# Covering an acid-edged helical surface on a GntR-family regulator

## The surface being covered

The binder covers a patch formed mostly by two stretches of helix on the target, where small greasy side chains run alongside several acids. The target is a GntR family transcriptional regulator, the transcriptional repressor for the pyruvate dehydrogenase complex, from Actinomycetes; the sequence may be only one domain of it. The binder is a 67-residue helical miniprotein.

Target sequence: MAQDVARPSLADALTERMLELIRADGLRPGDRLPSARELSQRFAVTTPTLREALRRLEATGAVQLRHGSGIYVGADLERVVIPNPNVGELEADRLLQLLDARLLIEPPLAGRAARLAGPADVELLRAILDQAGADLRGGEPAGRNAAARPAPHGSHTHASDAEARLHKANMSFHSEVAGVAGNSVLCEVIDSLLTVHASEQREIQRIFDDRVRDFEEHSAILAAIEAGAEADAEALMRSHLTDIKHVIEQRLA

Starting binder sequence: MTEKDKKLEKKALEYLMEIKINPWAQGEHDAAKRFKKTLNPEERKEAIKLIREKFGDKFEDFVKEIE

Modelled complex:
Amino acid sequence: MAQDVARPSLADALTERMLELIRADGLRPGDRLPSARELSQRFAVTTPTLREALRRLEATGAVQLRHGSGIYVGADLERVVIPNPNVGELEADRLLQLLDARLLIEPPLAGRAARLAGPADVELLRAILDQAGADLRGGEPAGRNAAARPAPHGSHTHASDAEARLHKANMSFHSEVAGVAGNSVLCEVIDSLLTVHASEQREIQRIFDDRVRDFEEHSAILAAIEAGAEADAEALMRSHLTDIKHVIEQRLA
Amino acid sequence: MTEKDKKLEKKALEYLMEIKINPWAQGEHDAAKRFKKTLNPEERKEAIKLIREKFGDKFEDFVKEIE
């Protein structure tokens, strides 16, 4: 008999309901989830079936199974996305609209940051970039695909950890540059653009994958900020975001 | 600024950097725990004061984690 391959597995369906429960209960990374027994009762499934769904979620980083302690929401909850290799025109339009919003806001704020930055601001930005540079050099694995092996305790492979750290450093660099400009409302707007659509930001970074170029462009922006070069900092930030937009247009055209 | 204040300022910068580069909620929690283990309560108050002097209220959510 031919197997029916048209339907998602029970484990896939259960994974979706776990994510819905986490969102509906307002759980955040580090929060404790109900026990596996309570979850199997809520979802009306056997414990072995639930265990498989939990294992899949742990492999993605959406939950963390702590031996003898329970189940916790993982740091990658907002980054759990079923991979979609088909980035269509609608998805491309969304990514480009996100970058257009950043292009309206971030370059002027980088210019203001160059005018307003004090030594402490520069020291923090430099510490972020120095660590990103170290992660880039120390995380030079055989390839991105070699880093896809999950660990049972919510740990990630070295290459996967390096990519997650580089993504965080990238977002933090942009938000900290904006923060130096001194407008807390605009900081909240930038933080929202960078975090609420984290899956889109990760997709942008997957497409714009020249990590050395990205690091060099950030370093140039910081150098302009440190020098107090307002026009240069604005122009460099604009050029940086425009480069990203161009790469996305070329790859998705 | 004393040599003690410079040491506390370096610890404060290290804390802020750690939370800015850590992608995991557990990593942010661990950074706060490490900070509280390495500084006694008086040193912690002084380091927090230095953060506020240098950055105003910009990092108050993270400062509250180490009070």
């Amino acid at each position: 008999m031919a197997q029916d391959v048209a339907r998602p597995s029970l484990a896939d369906a259960l994974t979706e309901r776990m994510l819905e429960l986490i969102r509906a209960d307002g759980l955040r990374p580090g929060d404790r989830l109900p026990s596996a027994r309570e979850l199997s009762q809520r979802f009306a499934v056997t414990t072995p079936t639930l265990r498989e769904a939990l294992r899949r979620l742990e492999a993605t980083g959406a939950v963390q199974l702590r031996h003898g302690s329970g189940i916790y929401v993982g740091a990658d909850l907002e980054r759990v996305v079923i991979p979609n290799p088909n980035v269509g025109e609608l998805e491309a339009d969304r990514l480009l609209q996100l970058l257009d919003a950043r292009l309206l806001i971030e370059p002027p704020l980088a210019g203001r940051a160059a005018r307003l930055a004090g030594p402490a601001d520069v020291e923090l930005l430099r510490a972020i970039l120095d660590q990103a540079g170290a992660d880039l050099r120390g995380g030079e694995p055989a390839g991105r695909n070699a880093a896809a092996r999950p660990a049972p305790h919510g740990s990630h492979t070295h290459a996967s950890d390096a990519e997650a750290r580089l993504h965080k450093a990238n977002m933090s660099f942009h938000s900290e540059v904006a923060g130096v400009a001194g407008n807390s409302v605009l900081c909240e707007v930038i933080d929202s653009l960078l975090t609420v659509h984290a899956s889109e930001q990760r997709e942008i970074q997957r497409i714009f994958d020249d990590r050395v170029r990205d690091f060099e462009e950030h370093s140039a922006i910081l150098a302009a900020i440190e020098a107090g070069a307002e026009a240069d900092a604005e122009a460099l930030m604009r050029s940086h975001l425009t480069d990203i937009k161009h790469v996305i247009e070329q790859r998705l055209a | 600024m004393t040599e003690k204040d410079k040491k506390l300022e370096k610890k404060a910068l290290e804390y802020l950097m750690e939370i800015k580069i850590n992608p995991w909620a557990q990593g942010e929690h661990d950074a706060a725990k490490r900070f509280k283990k390495t500084l006694n309560p008086e040193e912690r108050k002084e380091a927090i004061k230095l953060i506020r002097e240098k950055f105003g209220d910009k990092f108050e959510d993270f400062v509250k984690e180490i009070e």

Both the complexes and the binding outcomes below were computed, the outcomes being judged from predicted structures, and nothing was measured.

On the target, Ala120, Leu124, Ala127 and Ile128 supplied greasy surface, while Asp121, Glu123 and Glu176 supplied negative charge. The binder's first helix lay along this patch through Leu13, Met17, Lys20 and Ile21. Lys54, Phe55, Lys58 and Phe59 met it from the binder's later helices, and Pro23 rested on the target's Ala164 and Arg165. Each mutant was built on the current lead, meaning the best design up to that point.

## The Ala120 end and the first helix

The first mutant carried the substitution Lys54 to Asn. What it was predicted to do to binding, relative to the starting design, was reduce it greatly. Lys54, on the binder's third helix, had rested against the target's Ala120. The model gave no trustworthy placement for Asn54, so its new contacts are unknown. A likely reason is that Asn is shorter and offers less hydrocarbon to lay against alanine. The starting design remained the lead.

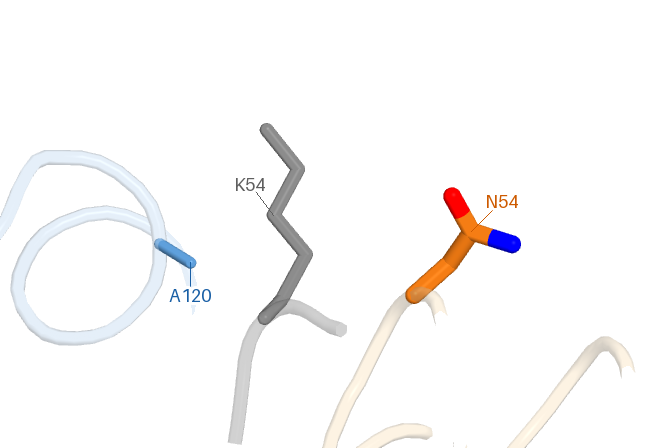
Close-up of Lys54 to Asn laid onto the earlier design's pose, with the old side chain in gray, the new one in orange and the target's Ala120 in blue. In every panel, a dashed line is a polar contact in that particular model; the description keeps to bonds found in a majority of the models.

The next mutant paired Lys20 to Glu with Glu28 to Val. Its binding to the target was assessed by prediction, and it was expected to bind far less strongly than the current lead. Lys20, in the first helix, had touched the target's Ile128, Ser172 and Glu176, forming a salt bridge with Glu176 and a hydrogen bond from its own backbone to Ser172. Glu28 had only grazed the target's Lys168. The mutant's pose was too uncertain to read. Placing Glu20 near Glu176 would set like charges together, which probably hurt, but the two substitutions were not separated. The lead was unchanged.

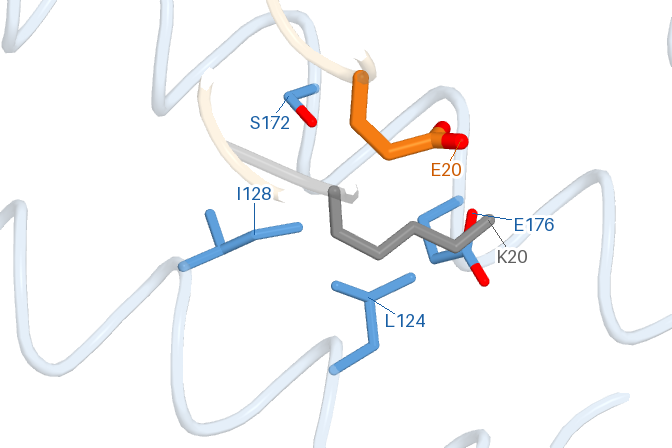
Close-up of Lys20 to Glu, with the target's Leu124, Ile128, Ser172 and Glu176 drawn.

Leu16 to Tyr and Met17 to Trp were then made together. Set against the current lead, this mutant was predicted to be far inferior in binding. Leu16 had made slight contact with the target's Leu124, and Met17 had sat against Ala127 and Gln131. Neither new side chain could be placed reliably. Two large aromatic rings may have been too bulky for a closely matched helix face, though the result does not say which one mattered more. Neither was kept.

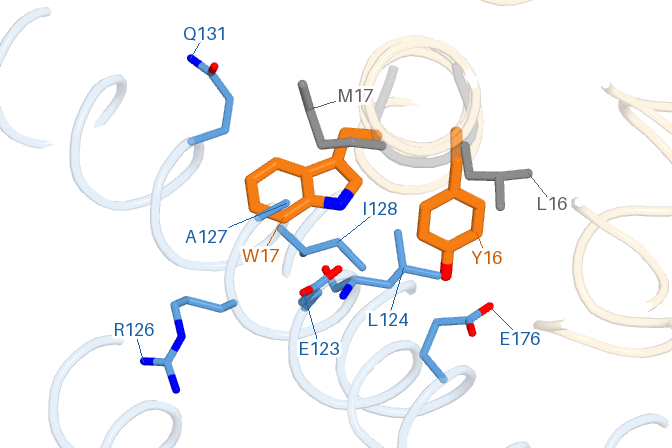
Close-up of Leu16 to Tyr and Met17 to Trp laid onto the earlier design's pose, with target residues including Leu124, Ala127, Ile128 and Gln131 drawn.

Ala25 to Glu came next, at the start of the binder's second helix. What this mutant was predicted to do to binding, relative to the current lead, was weaken it severely. Ala25 had made no lasting contact with the target, and the position of Glu25 was not predicted with confidence. The contacts therefore do not explain the drop. Ala25 stayed.

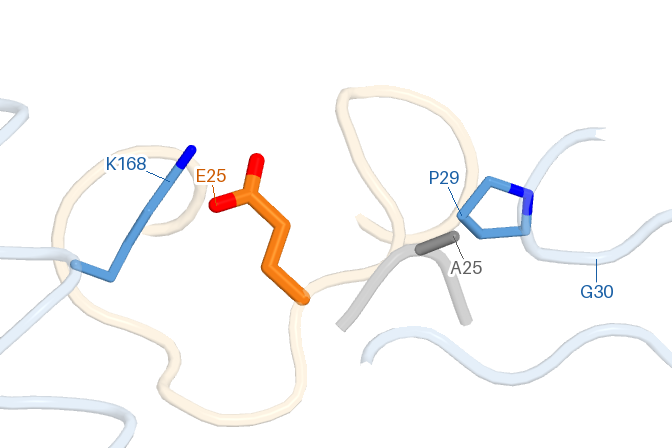
Close-up of Ala25 to Glu laid onto the earlier design's pose, with the target's Pro29, Gly30 and Lys168 drawn.

The following mutant joined Leu16 to Lys with Lys20 to Leu. In the computed assessment of binding to the target, it bound much less strongly than the current lead. Before the change, Leu16 lay lightly beside the target's Leu124, and Lys20 paired with Glu176. Afterwards no dependable pose was available. The exchange put a charge where there had been a greasy side chain and removed the charge facing Glu176; either could have contributed, and the pair cannot be untangled. The lead stood.

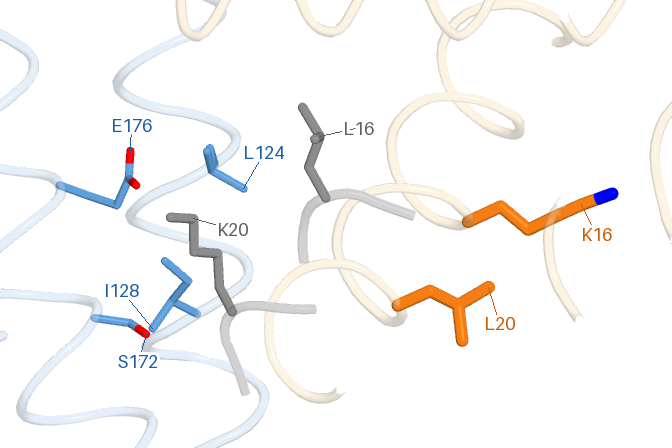
Close-up of Leu16 to Lys and Lys20 to Leu laid onto the earlier design's pose, with the target's Leu124, Ile128, Ser172 and Glu176 drawn.

Ile21 to Glu was tried alone. Set against the current lead, its predicted binding was found to be far inferior. Ile21, near the end of the first helix, had nestled against the target's Ile128 and Gln131. The model could not settle where Glu21 went. The probable cost was a charged side chain taking the place of a greasy one beside Ile128. Ile21 was retained.

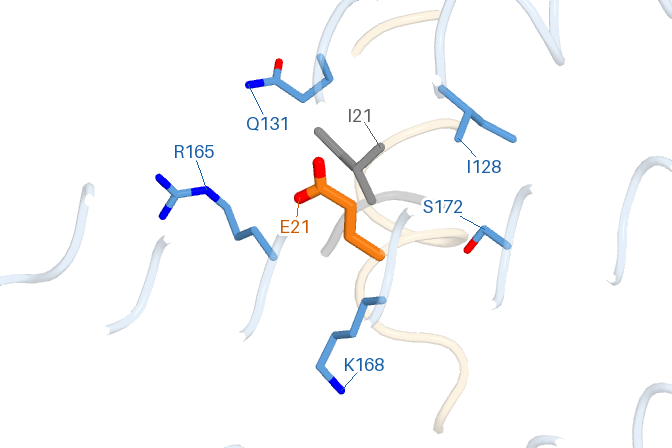
Close-up of Ile21 to Glu, with the target's Ile128, Gln131, Arg165, Lys168 and Ser172 drawn.

## The Asp121 and Glu176 acids

Lys58 to Arg changed a residue on the binder's fourth helix. What this mutant was predicted to do to binding, relative to the current lead, was improve it. Lys58 had formed salt bridges with the target's Asp121 and Glu176. Arg58 kept both and also lay against Gly179 and Val180. The pose shifted: Met17 lost its contact with Gln131, and the binder's Glu9 came close to the target's Glu123, an unfavorable pairing of like charges. The gain probably reflects a larger side chain that kept its positive charge. Arg58 was carried forward into the new lead.

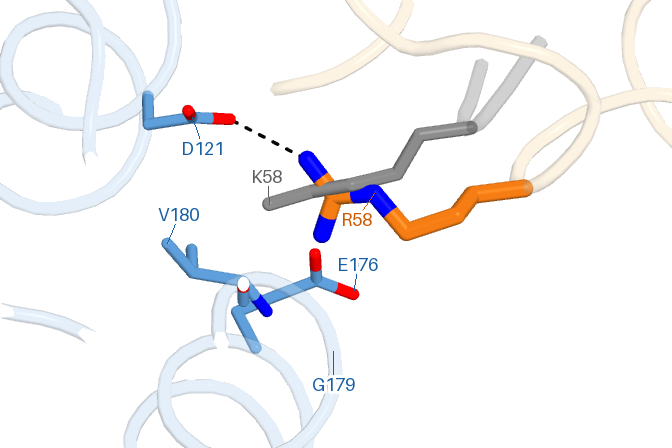
Close-up of Lys58 to Arg, with the target's Asp121, Glu176, Gly179 and Val180 drawn.

Lys20 to Met was next tested by itself. In the computed assessment, this mutant bound the target far less strongly than the current lead. Met20 still touched Ile128, Ser172 and Glu176, and its backbone still hydrogen-bonded to Ser172, but the salt bridge with Glu176 was gone. The pose moved as well, with Trp24 leaving the target's Ala164 and Glu9 no longer crowding Glu123. Losing the charge pair may have contributed, but the contacts do not show that it accounts for so large a drop. Lys20 stayed in the lead.

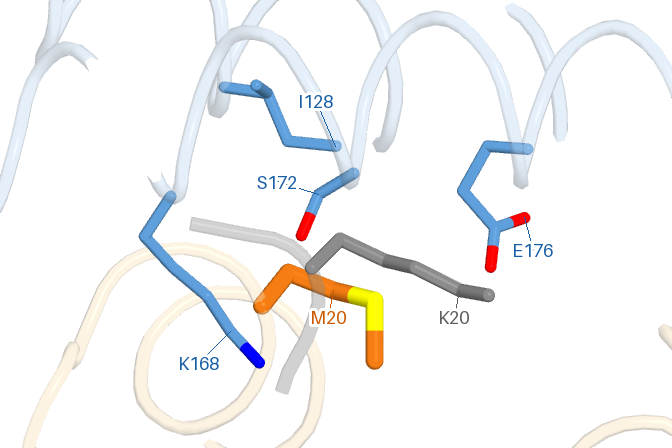
Close-up of Lys20 to Met, with the target's Ile128, Lys168, Ser172 and Glu176 drawn.

## Back along the first helix

Glu14 to Asn altered a first-helix residue without lasting contact with the target. Set against the current lead, the mutant was predicted to be superior in binding. Asn14 made no lasting contact either. The pose shifted, and Phe55 of the binder gained contact with the target's Leu124. That extra greasy contact is consistent with the gain, but how position 14 brought it about is not clear. Asn14 joined Arg58 in the lead.

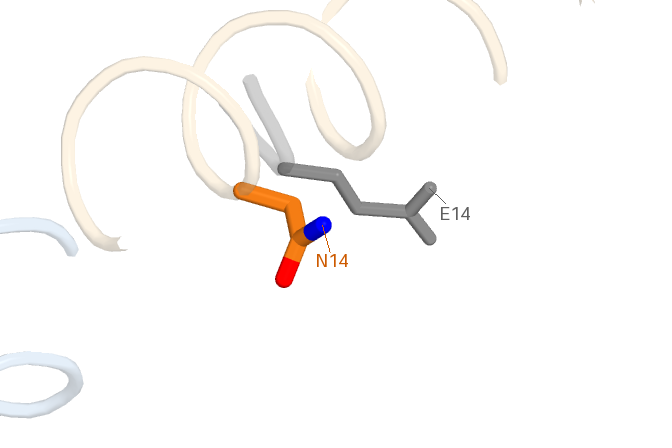
Close-up of Glu14 to Asn, where no target residue is close enough to be drawn.

Met17 to Ala was then made alone. What it was predicted to do to binding, relative to the current lead, was reduce it greatly. Met17 had sat against the target's Ala127 and Gln131; Ala17 touched Ala127 and Ile128. Elsewhere, Lys20 lost contact with Ser172, Arg58 lost Gly179, and Ile21 exchanged Ile128 for Ala169. With losses spread over several residues, the drop cannot be pinned on the smaller side chain alone. Met17 remained.

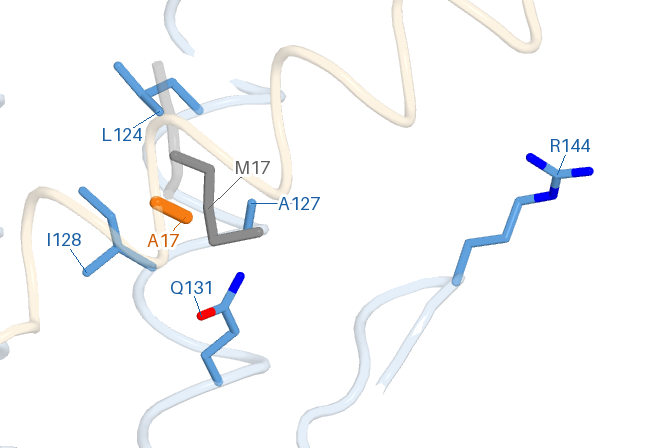
Close-up of Met17 to Ala, with the target's Leu124, Ala127, Ile128, Gln131 and Arg144 drawn.

Leu16 to Tyr returned, this time without a change at position 17. The mutant's computed binding to the target was far weaker than that of the current lead. Leu16 had made a light contact with the target's Leu124, and Tyr16 could not be placed with confidence. This mutant showed that tyrosine here was enough on its own to spoil the prediction, plausibly because it is bulkier and carries a polar hydroxyl. Leu16 was kept.

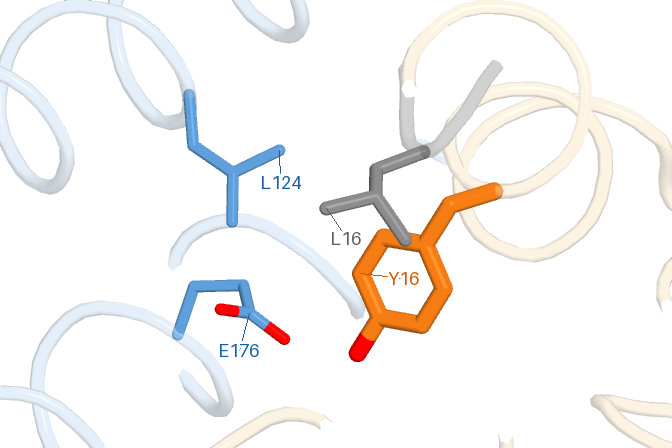
Close-up of Leu16 to Tyr, with the target's Leu124 and Glu176 drawn.

Ile19 to Tyr and Ile21 to Tyr were introduced together. Set against the current lead, the pair was predicted to be far inferior in binding. Ile19 had brushed the target's Lys168, while Ile21 had rested on Ile128 and Gln131. The new arrangement was not resolved reliably. Two larger, more polar side chains may have fitted this face poorly, but their effects were not separated. Both isoleucines stayed.

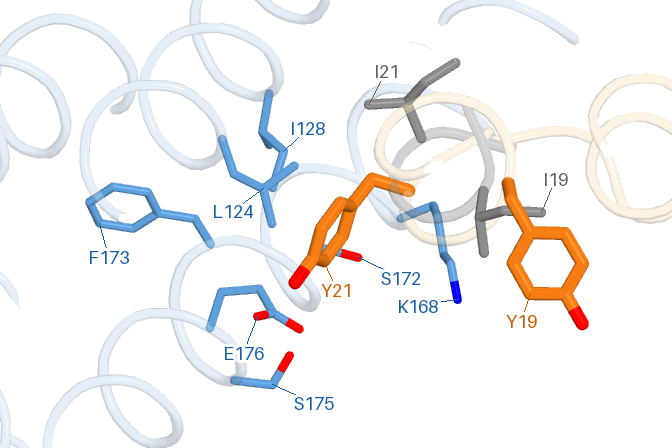
Close-up of Ile19 to Tyr and Ile21 to Tyr laid onto the earlier design's pose, with target residues including Leu124, Ile128, Lys168, Ser172 and Glu176 drawn.

Lys20 to Met was made again, now with Lys45 to Glu on the third helix. What the double mutant was predicted to do to binding, relative to the current lead, was improve it. Lys20 had held its salt bridge with the target's Glu176; Met20 gave that up, kept the backbone hydrogen bond to Ser172, and lay against Leu124 and Ser172. Position 45 made no lasting contact before or after. Met17 gained Ile128, and Ile21 gained Ala169. More greasy contact may have offset the lost charge pair, but Met20 had done badly on an earlier lead without Glu45 or Asn14, so neither substitution can claim the gain. Both were carried forward.

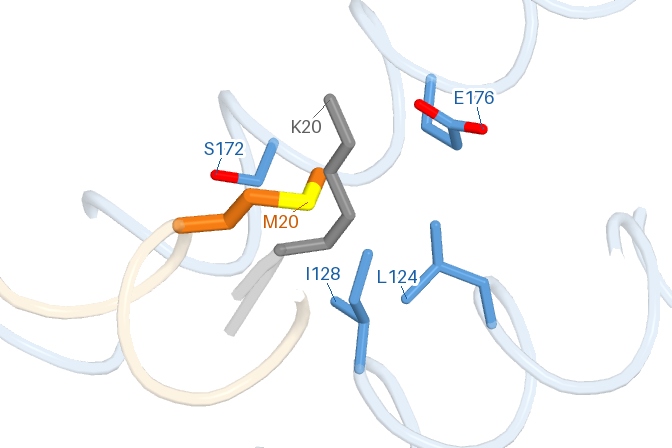
Close-up of Lys20 to Met, with the target's Leu124, Ile128, Ser172 and Glu176 drawn.

## The binder's periphery and the return to Ala120

Thr2 to Ser changed the loop at the binder's start. In the computed assessment, this mutant bound the target about as strongly as the current lead. Neither Thr2 nor Ser2 made lasting contact with the target, although Ala25 gained a contact with the target's Gly30. A small change between two similar polar residues, away from the interface, would be expected to matter little. The lead kept Thr2.

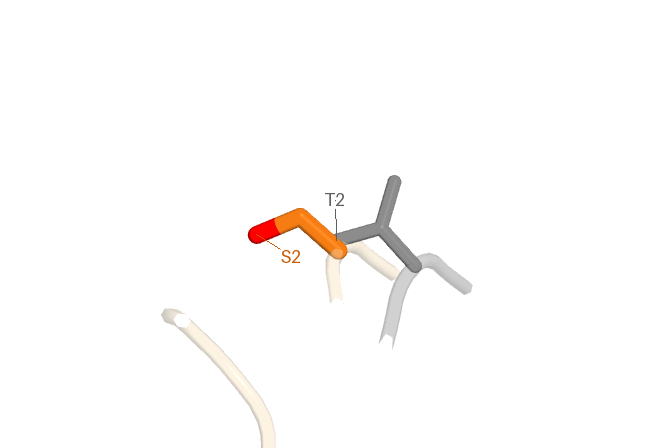
Close-up of Thr2 to Ser, where no target residue is close enough to be drawn.

Trp24 to Thr fell in the loop after the first helix. Set against the current lead, its binding was predicted to be far inferior. Trp24 had no lasting contact with the target in this lead, and Thr24 had no reliable placement. The contacts do not explain the loss; the large aromatic side chain may instead have supported the binder's own shape. Trp24 stayed.

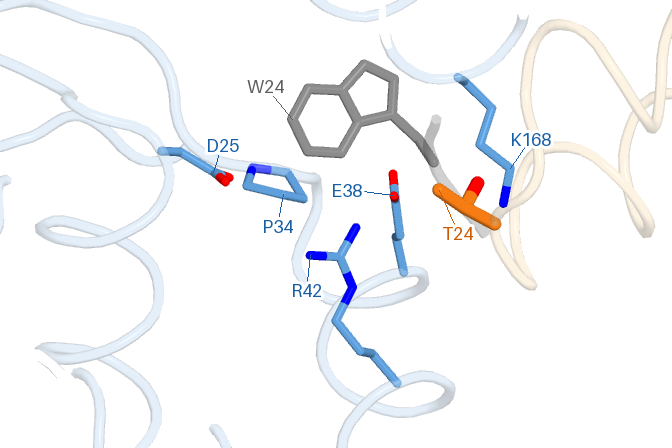
Close-up of Trp24 to Thr laid onto the earlier design's pose, with the target's Asp25, Pro34, Glu38, Arg42 and Lys168 drawn.

Met17 to Ala was combined with Leu50 to Phe. What this mutant was predicted to do to binding, relative to the current lead, was essentially nothing. Ala17 kept Ala127 and Ile128 but lost Gln131, and Phe50 made only a faint contact with the target's Ala120. Asn14 gained a hydrogen bond from its backbone to Gln131, while Arg58 lost Gly179. These gains and losses may have balanced, though the share due to each substitution is unknown. Neither was adopted.

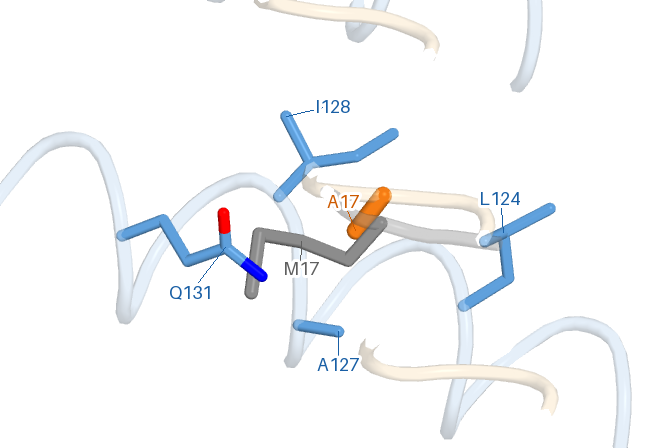
Close-up of Met17 to Ala, with the target's Leu124, Ala127, Ile128 and Gln131 drawn.

Phe55 to Ile changed the third-helix residue facing the target's Ala120, Asp121 and Leu124. The mutant's computed binding to the target was far weaker than that of the current lead. Phe55 had touched all three residues, whereas no confident position emerged for Ile55. Isoleucine is greasy too, but smaller and without an aromatic ring, so it probably covered this surface less well. Phe55 remained.

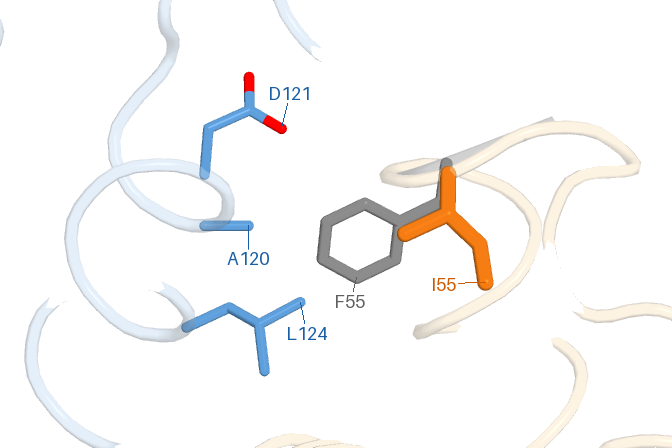
Close-up of Phe55 to Ile laid onto the earlier design's pose, with the target's Ala120, Asp121 and Leu124 drawn.

The best design overall was therefore the lead carrying Arg58, Asn14, Met20 and Glu45. It was predicted to bind far better than the starting design, with a confidently modelled interface.

Final binder sequence: MTEKDKKLEKKALNYLMEIMINPWAQGEHDAAKRFKKTLNPEEREEAIKLIREKFGDRFEDFVKEIE

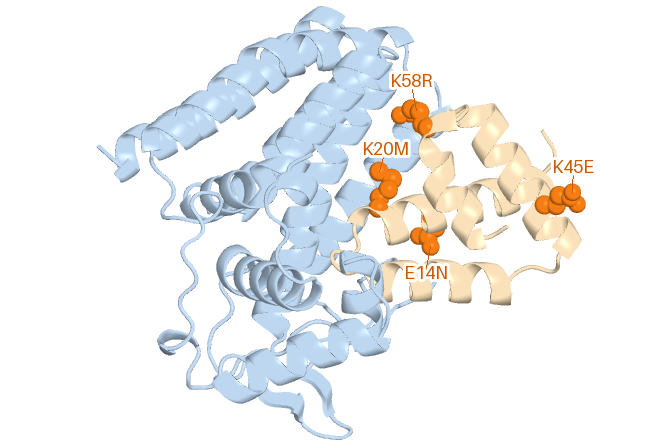
The whole final complex, with the target in pale blue, the binder in pale orange and the side chains that differ from the start shown as orange spheres.

## What this target wants from a binder

The predictions favor a greasy first helix against the target's Leu124, Ala127, Ile128 and Ala169. Leu16 and Ile21 are best left as they are: tyrosine at 16 failed alone, glutamate at 21 failed alone, and the other changes there failed in pairs. Met17 is a sound choice but perhaps not essential, since alanine was costly alone on one lead and neutral beside Phe50 on a later one.

At the acids, position 58 wants a long, positively charged side chain, and arginine was favored over lysine for reaching both Asp121 and Glu176. Position 20 depends on its surroundings: methionine was favored only alongside Glu45 on the later lead, and glutamate and leucine failed in combinations. At the Ala120 end, Phe55 and Lys54 are worth keeping, as neither isoleucine at 55 nor asparagine at 54 was tolerated.

The predictions advise against placing negative charge opposite Glu176 or beside Ile128, and against adding bulky aromatic residues to the first helix. They also warn that contact is not the only guide. Trp24 and Ala25 touched the target little, yet changing them was costly, while Asn14 helped without lasting contact of its own.